Nanobody variants against alkyl hydroperoxide reductase from Alteromonadaceae

Target sequence: MQNVKVKAGDIFPQIQVATEDGRLISLVDVESQVAKARRTLVIVYRGQHCPICLNYLNELELFTSRFEALDIDVVAVSADNKSQLQQFKVKGLNTSFPILLELQVEDMKRLGLYISEPTSDSETDHLFAEPGLFLVNSSGEMSIVEIANAPFIRPNIEQFVSGMKYVIENNYPIRGTHGY

Starting nanobody, numbered sequentially along the chain: QVQLVESGGGVVQPGRSLRLSCAASGSTSSLYTMGWYRQAPGKQRELVASIIVASGSANYADSVKGRFTISRDNSKNTMYLQMNSLKPEDTAVYYCYALNLFYPDESDSGLSFYWGQGTQVTVSS

The two are predicted to dock like this:
Amino acid sequence: MQNVKVKAGDIFPQIQVATEDGRLISLVDVESQVAKARRTLVIVYRGQHCPICLNYLNELELFTSRFEALDIDVVAVSADNKSQLQQFKVKGLNTSFPILLELQVEDMKRLGLYISEPTSDSETDHLFAEPGLFLVNSSGEMSIVEIANAPFIRPNIEQFVSGMKYVIENNYPIRGTHGY
Amino acid sequence: QVQLVESGGGVVQPGRSLRLSCAASGSTSSLYTMGWYRQAPGKQRELVASIIVASGSANYADSVKGRFTISRDNSKNTMYLQMNSLKPEDTAVYYCYALNLFYPDESDSGLSFYWGQGTQVTVSS
Repeated sequence: MQNVKVKAGDIFPQIQVATEDGRLISLVDVESQVAKARRTLVIVYRGQHCPICLNYLNELELFTSRFEALDIDVVAVSADNKSQLQQFKVKGLNTSFPILLELQVEDMKRLGLYISEPTSDSETDHLFAEPGLFLVNSSGEMSIVEIANAPFIRPNIEQFVSGMKYVIENNYPIRGTHGY
Repeated sequence: QVQLVESGGGVVQPGRSLRLSCAASGSTSSLYTMGWYRQAPGKQRELVASIIVASGSANYADSVKGRFTISRDNSKNTMYLQMNSLKPEDTAVYYCYALNLFYPDESDSGLSFYWGQGTQVTVSS
């Protein structure tokens, strides 16, 4: 199967991930979000071995009240396990939004993410996704998609949240939906 | 490789101001982000403000927005936090941090995220 670009406007796939306390849940609970008329911002990050990811997630926390004002729930996810998340917290991770675990390689492929091998055993012990951002609207559609292959290539958070305010207030349509 | 030295903490009354400084030295040419965390007794360390070194773009926690201003003097490799209208809930140890941009073949995962020793800020009536 060739890798194909994820299509903006497609339904977000059913993806199971682990919580910190070991429960298996849907990465986006579309049924619940439809019922609440809420959006989900999914942040895929590289893992606890990524200091730039640590900084980005803690910076994202600075905007939680602004996301809440737009009815946007934030979740972050990586392929890391519970022990690796604990290491991340020791390094300074401190967020109020959920940090979800055990994103599987098959689900990274379904999202069209770039996937890296560790460069050494000291980097990490598993394949991991490079950065991704998916805004899933209240109908379950991926309305904003950003996929990158470097940890410093990520949306500016102030610009993103300001843009989402414009999109919501003006009922701006999903762009980039032309197939090819 | 990067050393961070904070100064400017102290004891002040509510409504007063303090200015914290953080001087960076060592291998500072690849610093990407600097900023301030704080830790109150019995609480986890939390990000207060950050600044992108190259652009000067700054972000703030909601609890300090409009009262605190982060800035940087590139010529001195020094970052400042101007803290106005201080409140008792601002009482904490304030830590300067810096994030260095380098690639993942480092064997010590802490090398790219640098911390100062901290400076106490106490706001008490």

Every structure and outcome here comes from computational prediction, and none has been measured in an assay.

1. The first variant carries D105S in the nanobody's CDR3. The starting design, which serves as the parent, cannot be placed reliably on the target, so D105 has no contacts to assign. Once D105S is in the sequence, predicted affinity is lower. The variant has no dependable pose either. The edit removes a negative charge and shortens the side chain, but no contact is available to explain the decline. The starting design remains the parent.

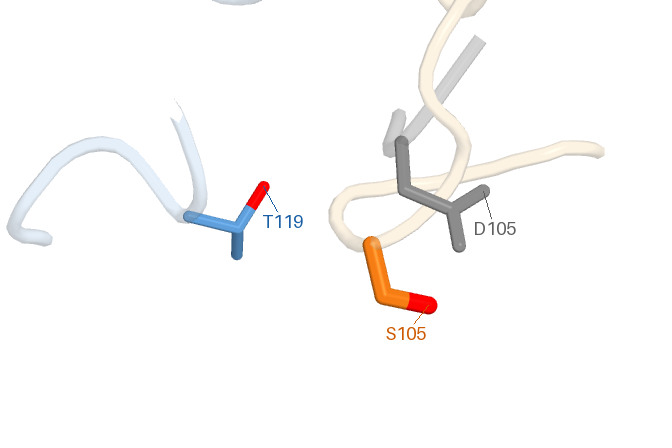
Close-up of D105S near target T119, with the old side chain in gray, the new one in orange and target residues in blue. Here and below, any dashes link polar atoms that lie close in one sampled model; the text goes by what most predictions agree on, which may be fewer bonds.

2. S112W replaces a small polar CDR3 residue with a large aromatic one. Like the rest of this parent, S112 has no known partner on the target. Our calculations indicate that S112W is roughly neutral toward complex formation. The binding mode stays unresolved, so extra hydrophobic surface here seems insufficient to settle the nanobody on a site. The edit is not carried forward.

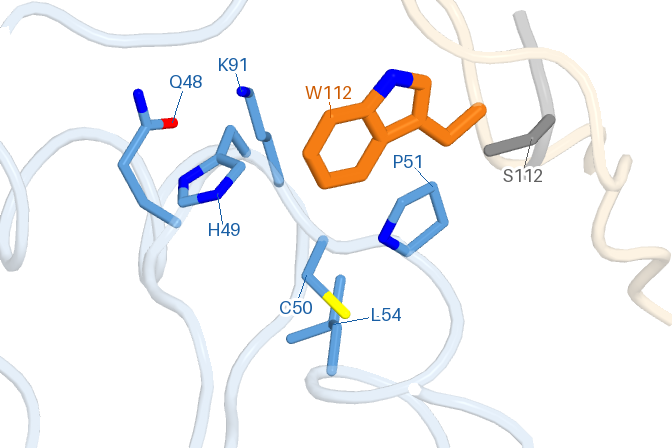
Close-up of S112W with target Q48, H49, C50, P51, L54 and K91.

3. This variant combines I52Y in CDR2 with S112D in CDR3. Neither old residue has contacts that can be trusted. In the model, the pair appears to improve binding greatly, and a well-defined pose emerges. Nanobody Y52 lies against target E59 and hydrogen-bonds to it, while nanobody D112 rests on target P51. Tyrosine plausibly suits the helical glutamate because its ring can cover the side chain while its hydroxyl donates a hydrogen bond, which isoleucine cannot do. Neither edit is tested alone, so the gain belongs to the pair. Both are kept, and this variant becomes the parent.

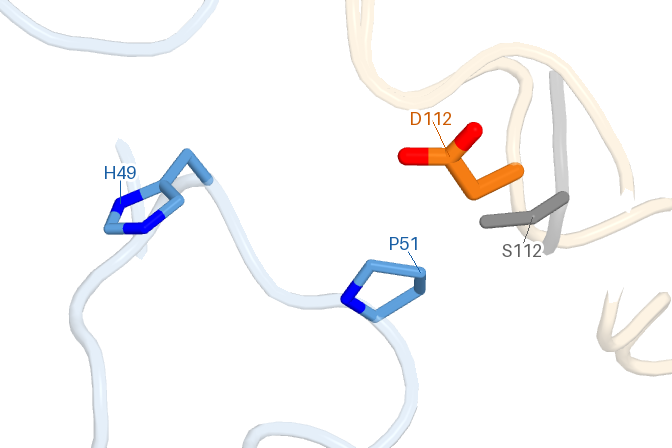
Close-up of S112D with target H49 and P51.

4. N59H in CDR2 comes together with F113D in CDR3. In the parent, nanobody N59 hydrogen-bonds to target E59 and sits against both E59 and F63. Nanobody F113 covers target P51, L54 and N55. The prediction marks N59H with F113D as probably a much worse binder. The complex no longer has a reliable pose. Aspartate puts a charge where a ring met a largely nonpolar helix surface, and histidine changes the shape of a hydrogen-bonding partner. Either could be responsible, and both are dropped.

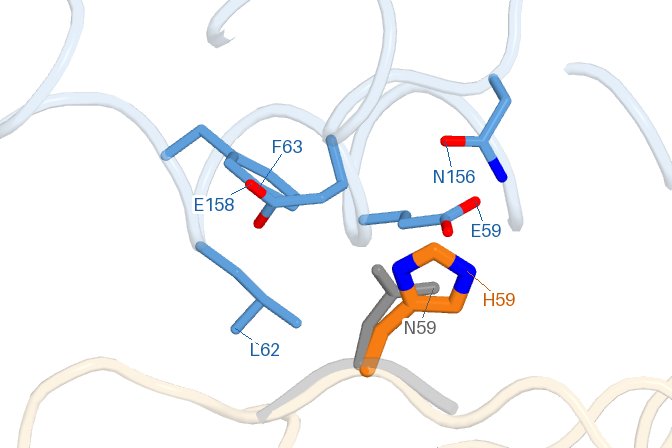
Close-up of N59H with target E59, L62, F63, N156 and E158, the variant laid onto the parent's pose.

5. L99N changes a CDR3 leucine that contacts target P51, I52 and N55. With L99N in place, affinity is expected to be lower. N99 still touches P51 and gains a hydrogen bond to its backbone, but the contacts with target I52 and N55 are gone. The likely reason is that leucine fits this patch closely, and the new bond does not repay the lost packing or the cost of taking an amide out of water. The parent keeps L99.

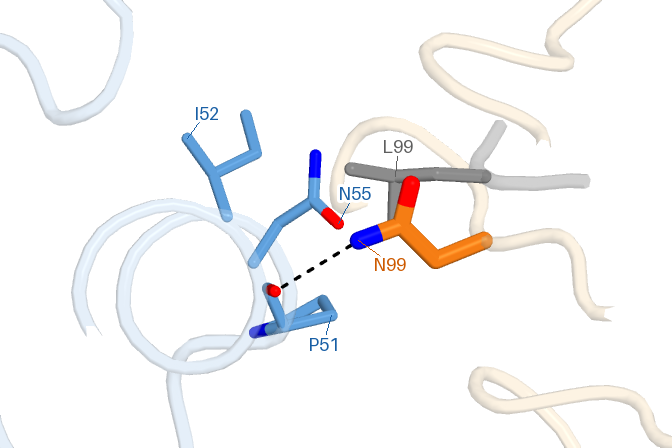
Close-up of L99N with target P51, I52 and N55.

6. Y32G in CDR1 is paired with N59Y in CDR2. Nanobody Y32 leans on target I52 and F152, and nanobody N59 engages target E59 and F63. Our calculations indicate that these edits strongly disfavor complex formation. G32 makes no lasting contact. Y59 retains target F63, reaches E158 and hydrogen-bonds to N156, but it gives up E59. Elsewhere, nanobody Q44 loses its contact with target N94. Removing the ring from a hydrophobic pair of residues and breaking the bond to E59 are both plausible costs, though this variant cannot separate them. The parent is unchanged.

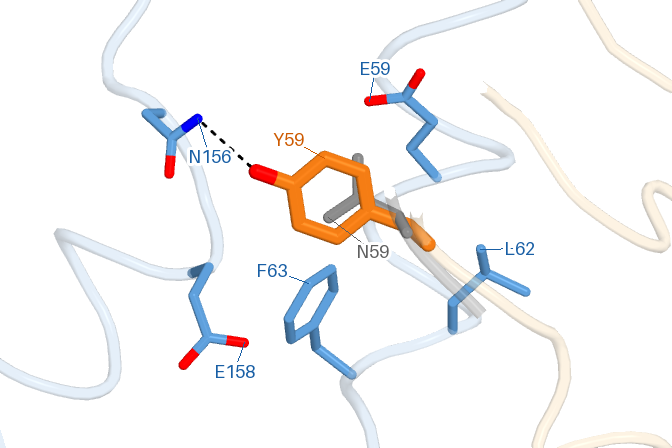
Close-up of N59Y with target E59, L62, F63, N156 and E158.

7. Y32R is a single edit to the CDR1 tyrosine that meets target I52 and F152. It appears to impair modelled binding severely. No trustworthy pose remains, so the arginine's contacts cannot be read. Isoleucine and phenylalanine offer a nonpolar surface, which probably suits an aromatic ring better than a flexible, charged side chain. This suggests that the loss of the ring could also have contributed in variant 6. Y32 stays.

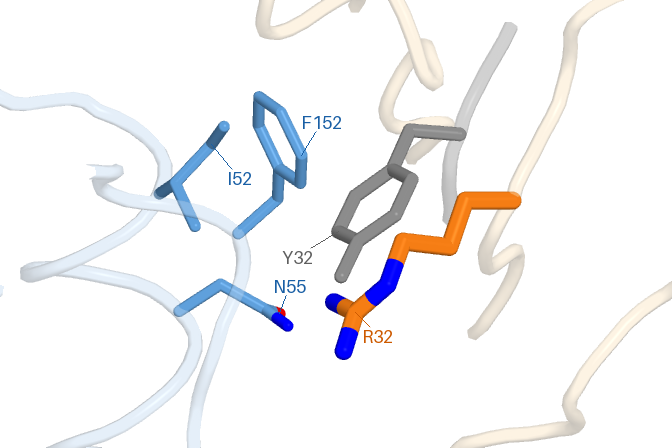
Close-up of Y32R with target I52, N55 and F152.

8. S107D adds a negative charge at a CDR3 position that has no persistent contact with the target. By prediction, the edit is probably a neutral change. D107 just grazes target S122 in a loop, and the contact between nanobody Q44 and target N94 disappears. Position 107 seems to lie at the fringe of the interface, where either small polar residue can stay in water. The Q44 contact also looks dispensable. The edit is not adopted.

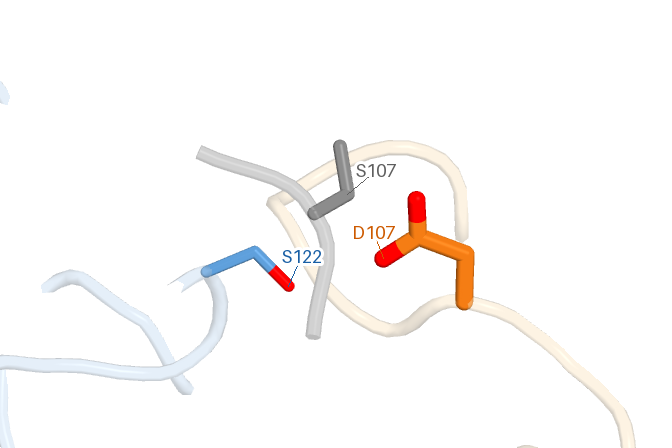
Close-up of S107D with target S122, the parent laid onto the variant's pose.

9. L99M and G110Q both fall in CDR3. Nanobody L99 sits on target P51, I52 and N55, while G110 only brushes target K91. Once both edits are in the sequence, computed affinity is lower. M99 reaches the same residues as leucine, and Q110 has no stable partner, so the contacts do little to explain the drop. Methionine may fit less snugly than the branched leucine, or the loop may need the backbone freedom of glycine. Neither edit goes forward.

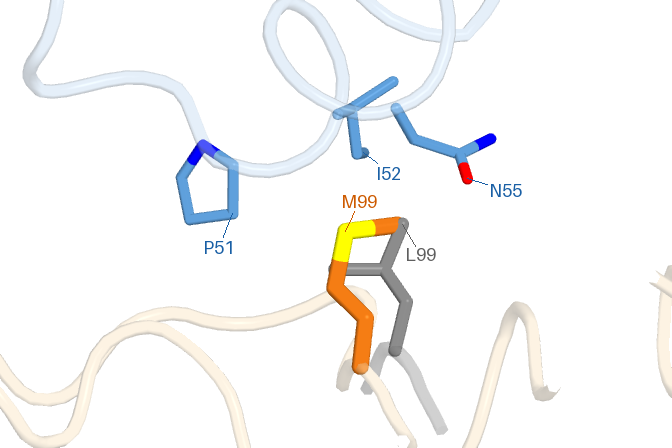
Close-up of L99M with target P51, I52 and N55.

10. L99F places an aromatic ring where leucine meets target P51, I52 and N55. The calculations indicate that L99F heavily disfavors complex formation. The model can no longer place the nanobody with confidence. Phenylalanine is hydrophobic too, but it is larger, flatter and more rigid than leucine. Together with L99N, this suggests that the space against the helix selects for shape as well as nonpolar character. L99 is retained.

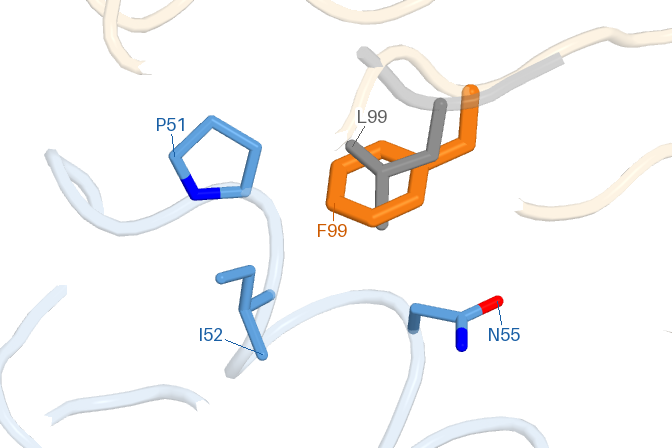
Close-up of L99F with target P51, I52 and N55.

11. E106N swaps an acidic CDR3 residue for a shorter, neutral one. In the parent, E106 holds no steady contact with the target. The edit appears to have essentially no effect on predicted binding. N106 lightly touches the target loop at T119, S120 and S122, while nanobody Y32 slips off target I52. Such glancing contacts probably add little, and the charge at 106 does not seem to be needed. The parent stays as it is.

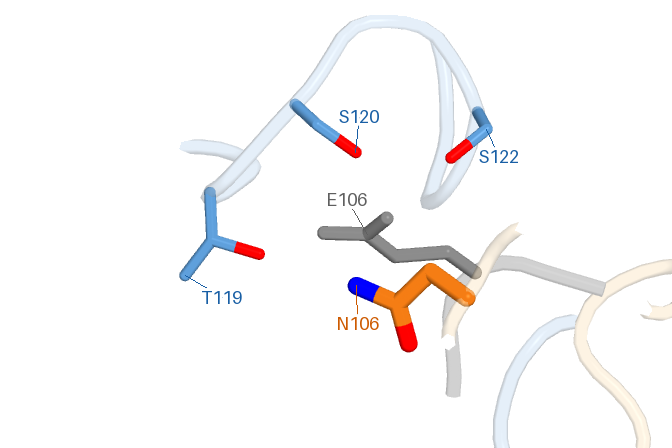
Close-up of E106N with target T119, S120 and S122.

12. L111F enlarges a CDR3 leucine that makes no consistent contact with the target. The model marks L111F as probably a much better binder. F111 nestles against target H49, C50, P51, L54 and K91, where a loop runs into the helix. The ring likely fills a recess that leucine does not hold on to, burying surface against proline, leucine and perhaps the aliphatic stem of the lysine. The same substitution fares badly at position 99, where leucine is already well packed, so the available room seems to be what matters. This variant becomes the parent.

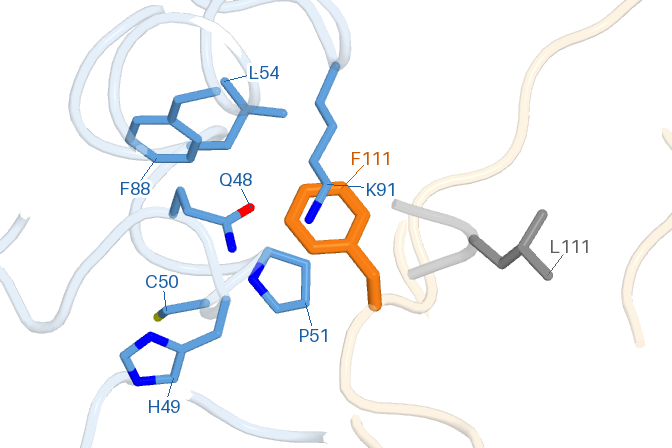
Close-up of L111F with target Q48, H49, C50, P51, L54, F88 and K91, the previous parent laid onto the variant's pose.

13. D108V puts a branched hydrophobic residue in place of a CDR3 aspartate that only skims target S122. With D108V in the sequence, predicted affinity is much lower. V108 has no lasting contact, and the losses spread to other positions: nanobody Y32 and L101 both leave target F152, and nanobody F111 leaves target C50. The aspartate's own slight contact hardly accounts for this. It may instead support the CDR3 conformation that positions other side chains. The parent keeps D108.

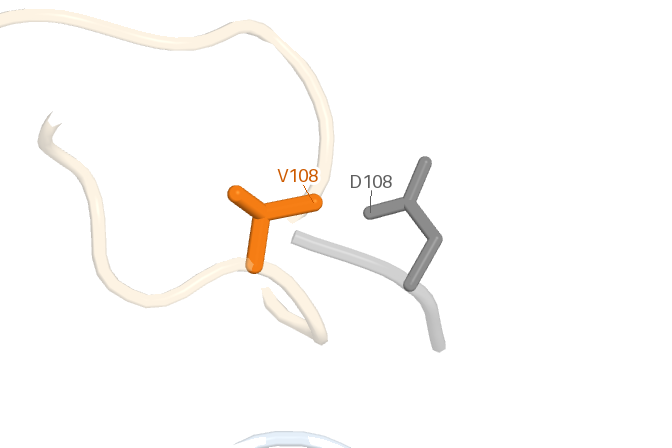
Close-up of D108V, the parent laid onto the variant's pose, with no target residue near enough to be drawn.

14. S50M lengthens a CDR2 residue that makes only marginal contact with target E59. Our calculations indicate that S50M favors complex formation. M50 now packs against E59, while nanobody N59 stops packing on that residue but keeps its hydrogen bond to it. Methionine probably has the reach and flexibility to cover the nonpolar part of the glutamate, leaving the carboxylate to polar partners. The edit is kept in the new parent.

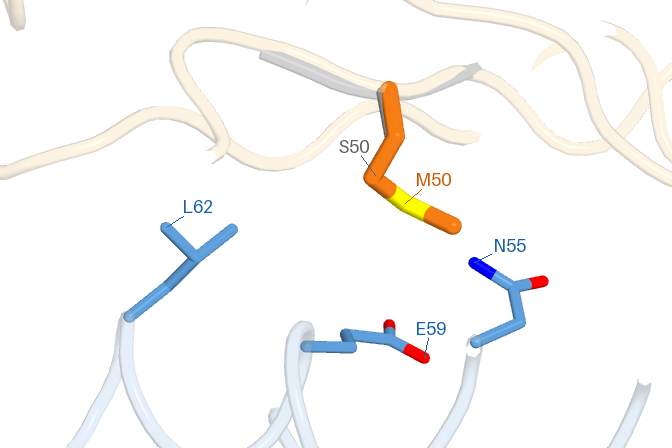
Close-up of S50M with target N55, E59 and L62.

15. Y52F in CDR2 is combined with L99H in CDR3. Nanobody Y52 both contacts and hydrogen-bonds to target E59, and L99 lies on target P51, I52 and N55. In the prediction, the pair appears to impair binding greatly. The pose becomes indeterminate. Phenylalanine lacks the hydroxyl available for bonding to E59, and histidine brings a polar ring to a site where phenylalanine already fares poorly. Either edit could explain the result, so it does not show that the hydroxyl is essential. Both are discarded.

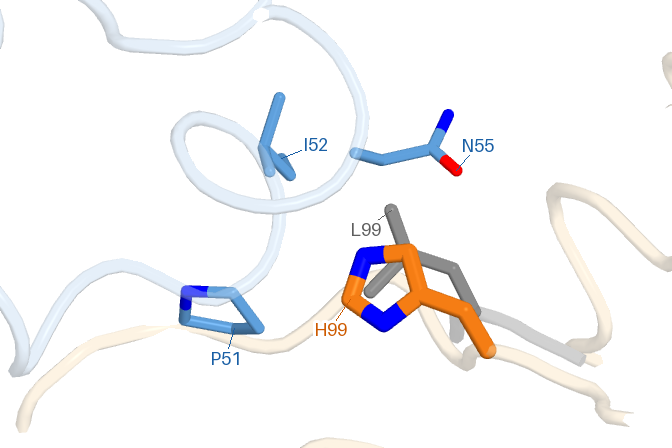
Close-up of L99H with target P51, I52 and N55.

The best design overall is variant 14, which carries S50M, I52Y, L111F and S112D. It has a well-defined modelled interface and is predicted to bind far better than the starting nanobody.

Final sequence: QVQLVESGGGVVQPGRSLRLSCAASGSTSSLYTMGWYRQAPGKQRELVAMIYVASGSANYADSVKGRFTISRDNSKNTMYLQMNSLKPEDTAVYYCYALNLFYPDESDSGFDFYWGQGTQVTVSS

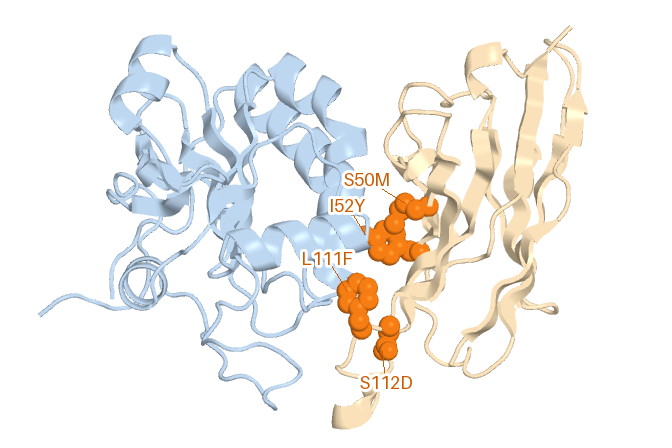
The whole final complex, with the target in pale blue, the nanobody in pale orange and the side chains that differ from the start as orange spheres.

The predictions favor a binder that covers the target helix from P51 to F63, with nonpolar packing at its start and hydrogen bonds further along. Around target P51, the preferred nanobody residues are leucine at 99, phenylalanine at 111 and the original phenylalanine at 113, although 113 is never changed alone. D112 arrives with Y52 and is likewise not isolated. Nanobody Y32 and L101 cover target F152, and an aromatic side chain seems well suited to position 32.

Target E59 is best served in these models by a mix of packing and polar partners: nanobody M50 lies against it, Y52 both packs and hydrogen-bonds, and N59 adds a hydrogen bond while touching target F63. Nanobody T33 and Y97 hydrogen-bond to target N55. The framework also contributes, with Y37 bonding to target N58, L47 resting on target N58 and L62, the R45 backbone bonding to target N94 and D62 bonding to target S65. These supporting contacts are untested by edits, as is the possibly unfavorable closeness of nanobody K65 to target R66.

The predictions argue against arginine at 32, against a polar or aromatic replacement for L99, and against valine at 108, even though D108 has little direct contact. The polar edits at 106 and 107 change little. What they favor most clearly is extra nonpolar bulk where a side chain falls short of the target, as at 50 and 111, with the residues that already fit left in place.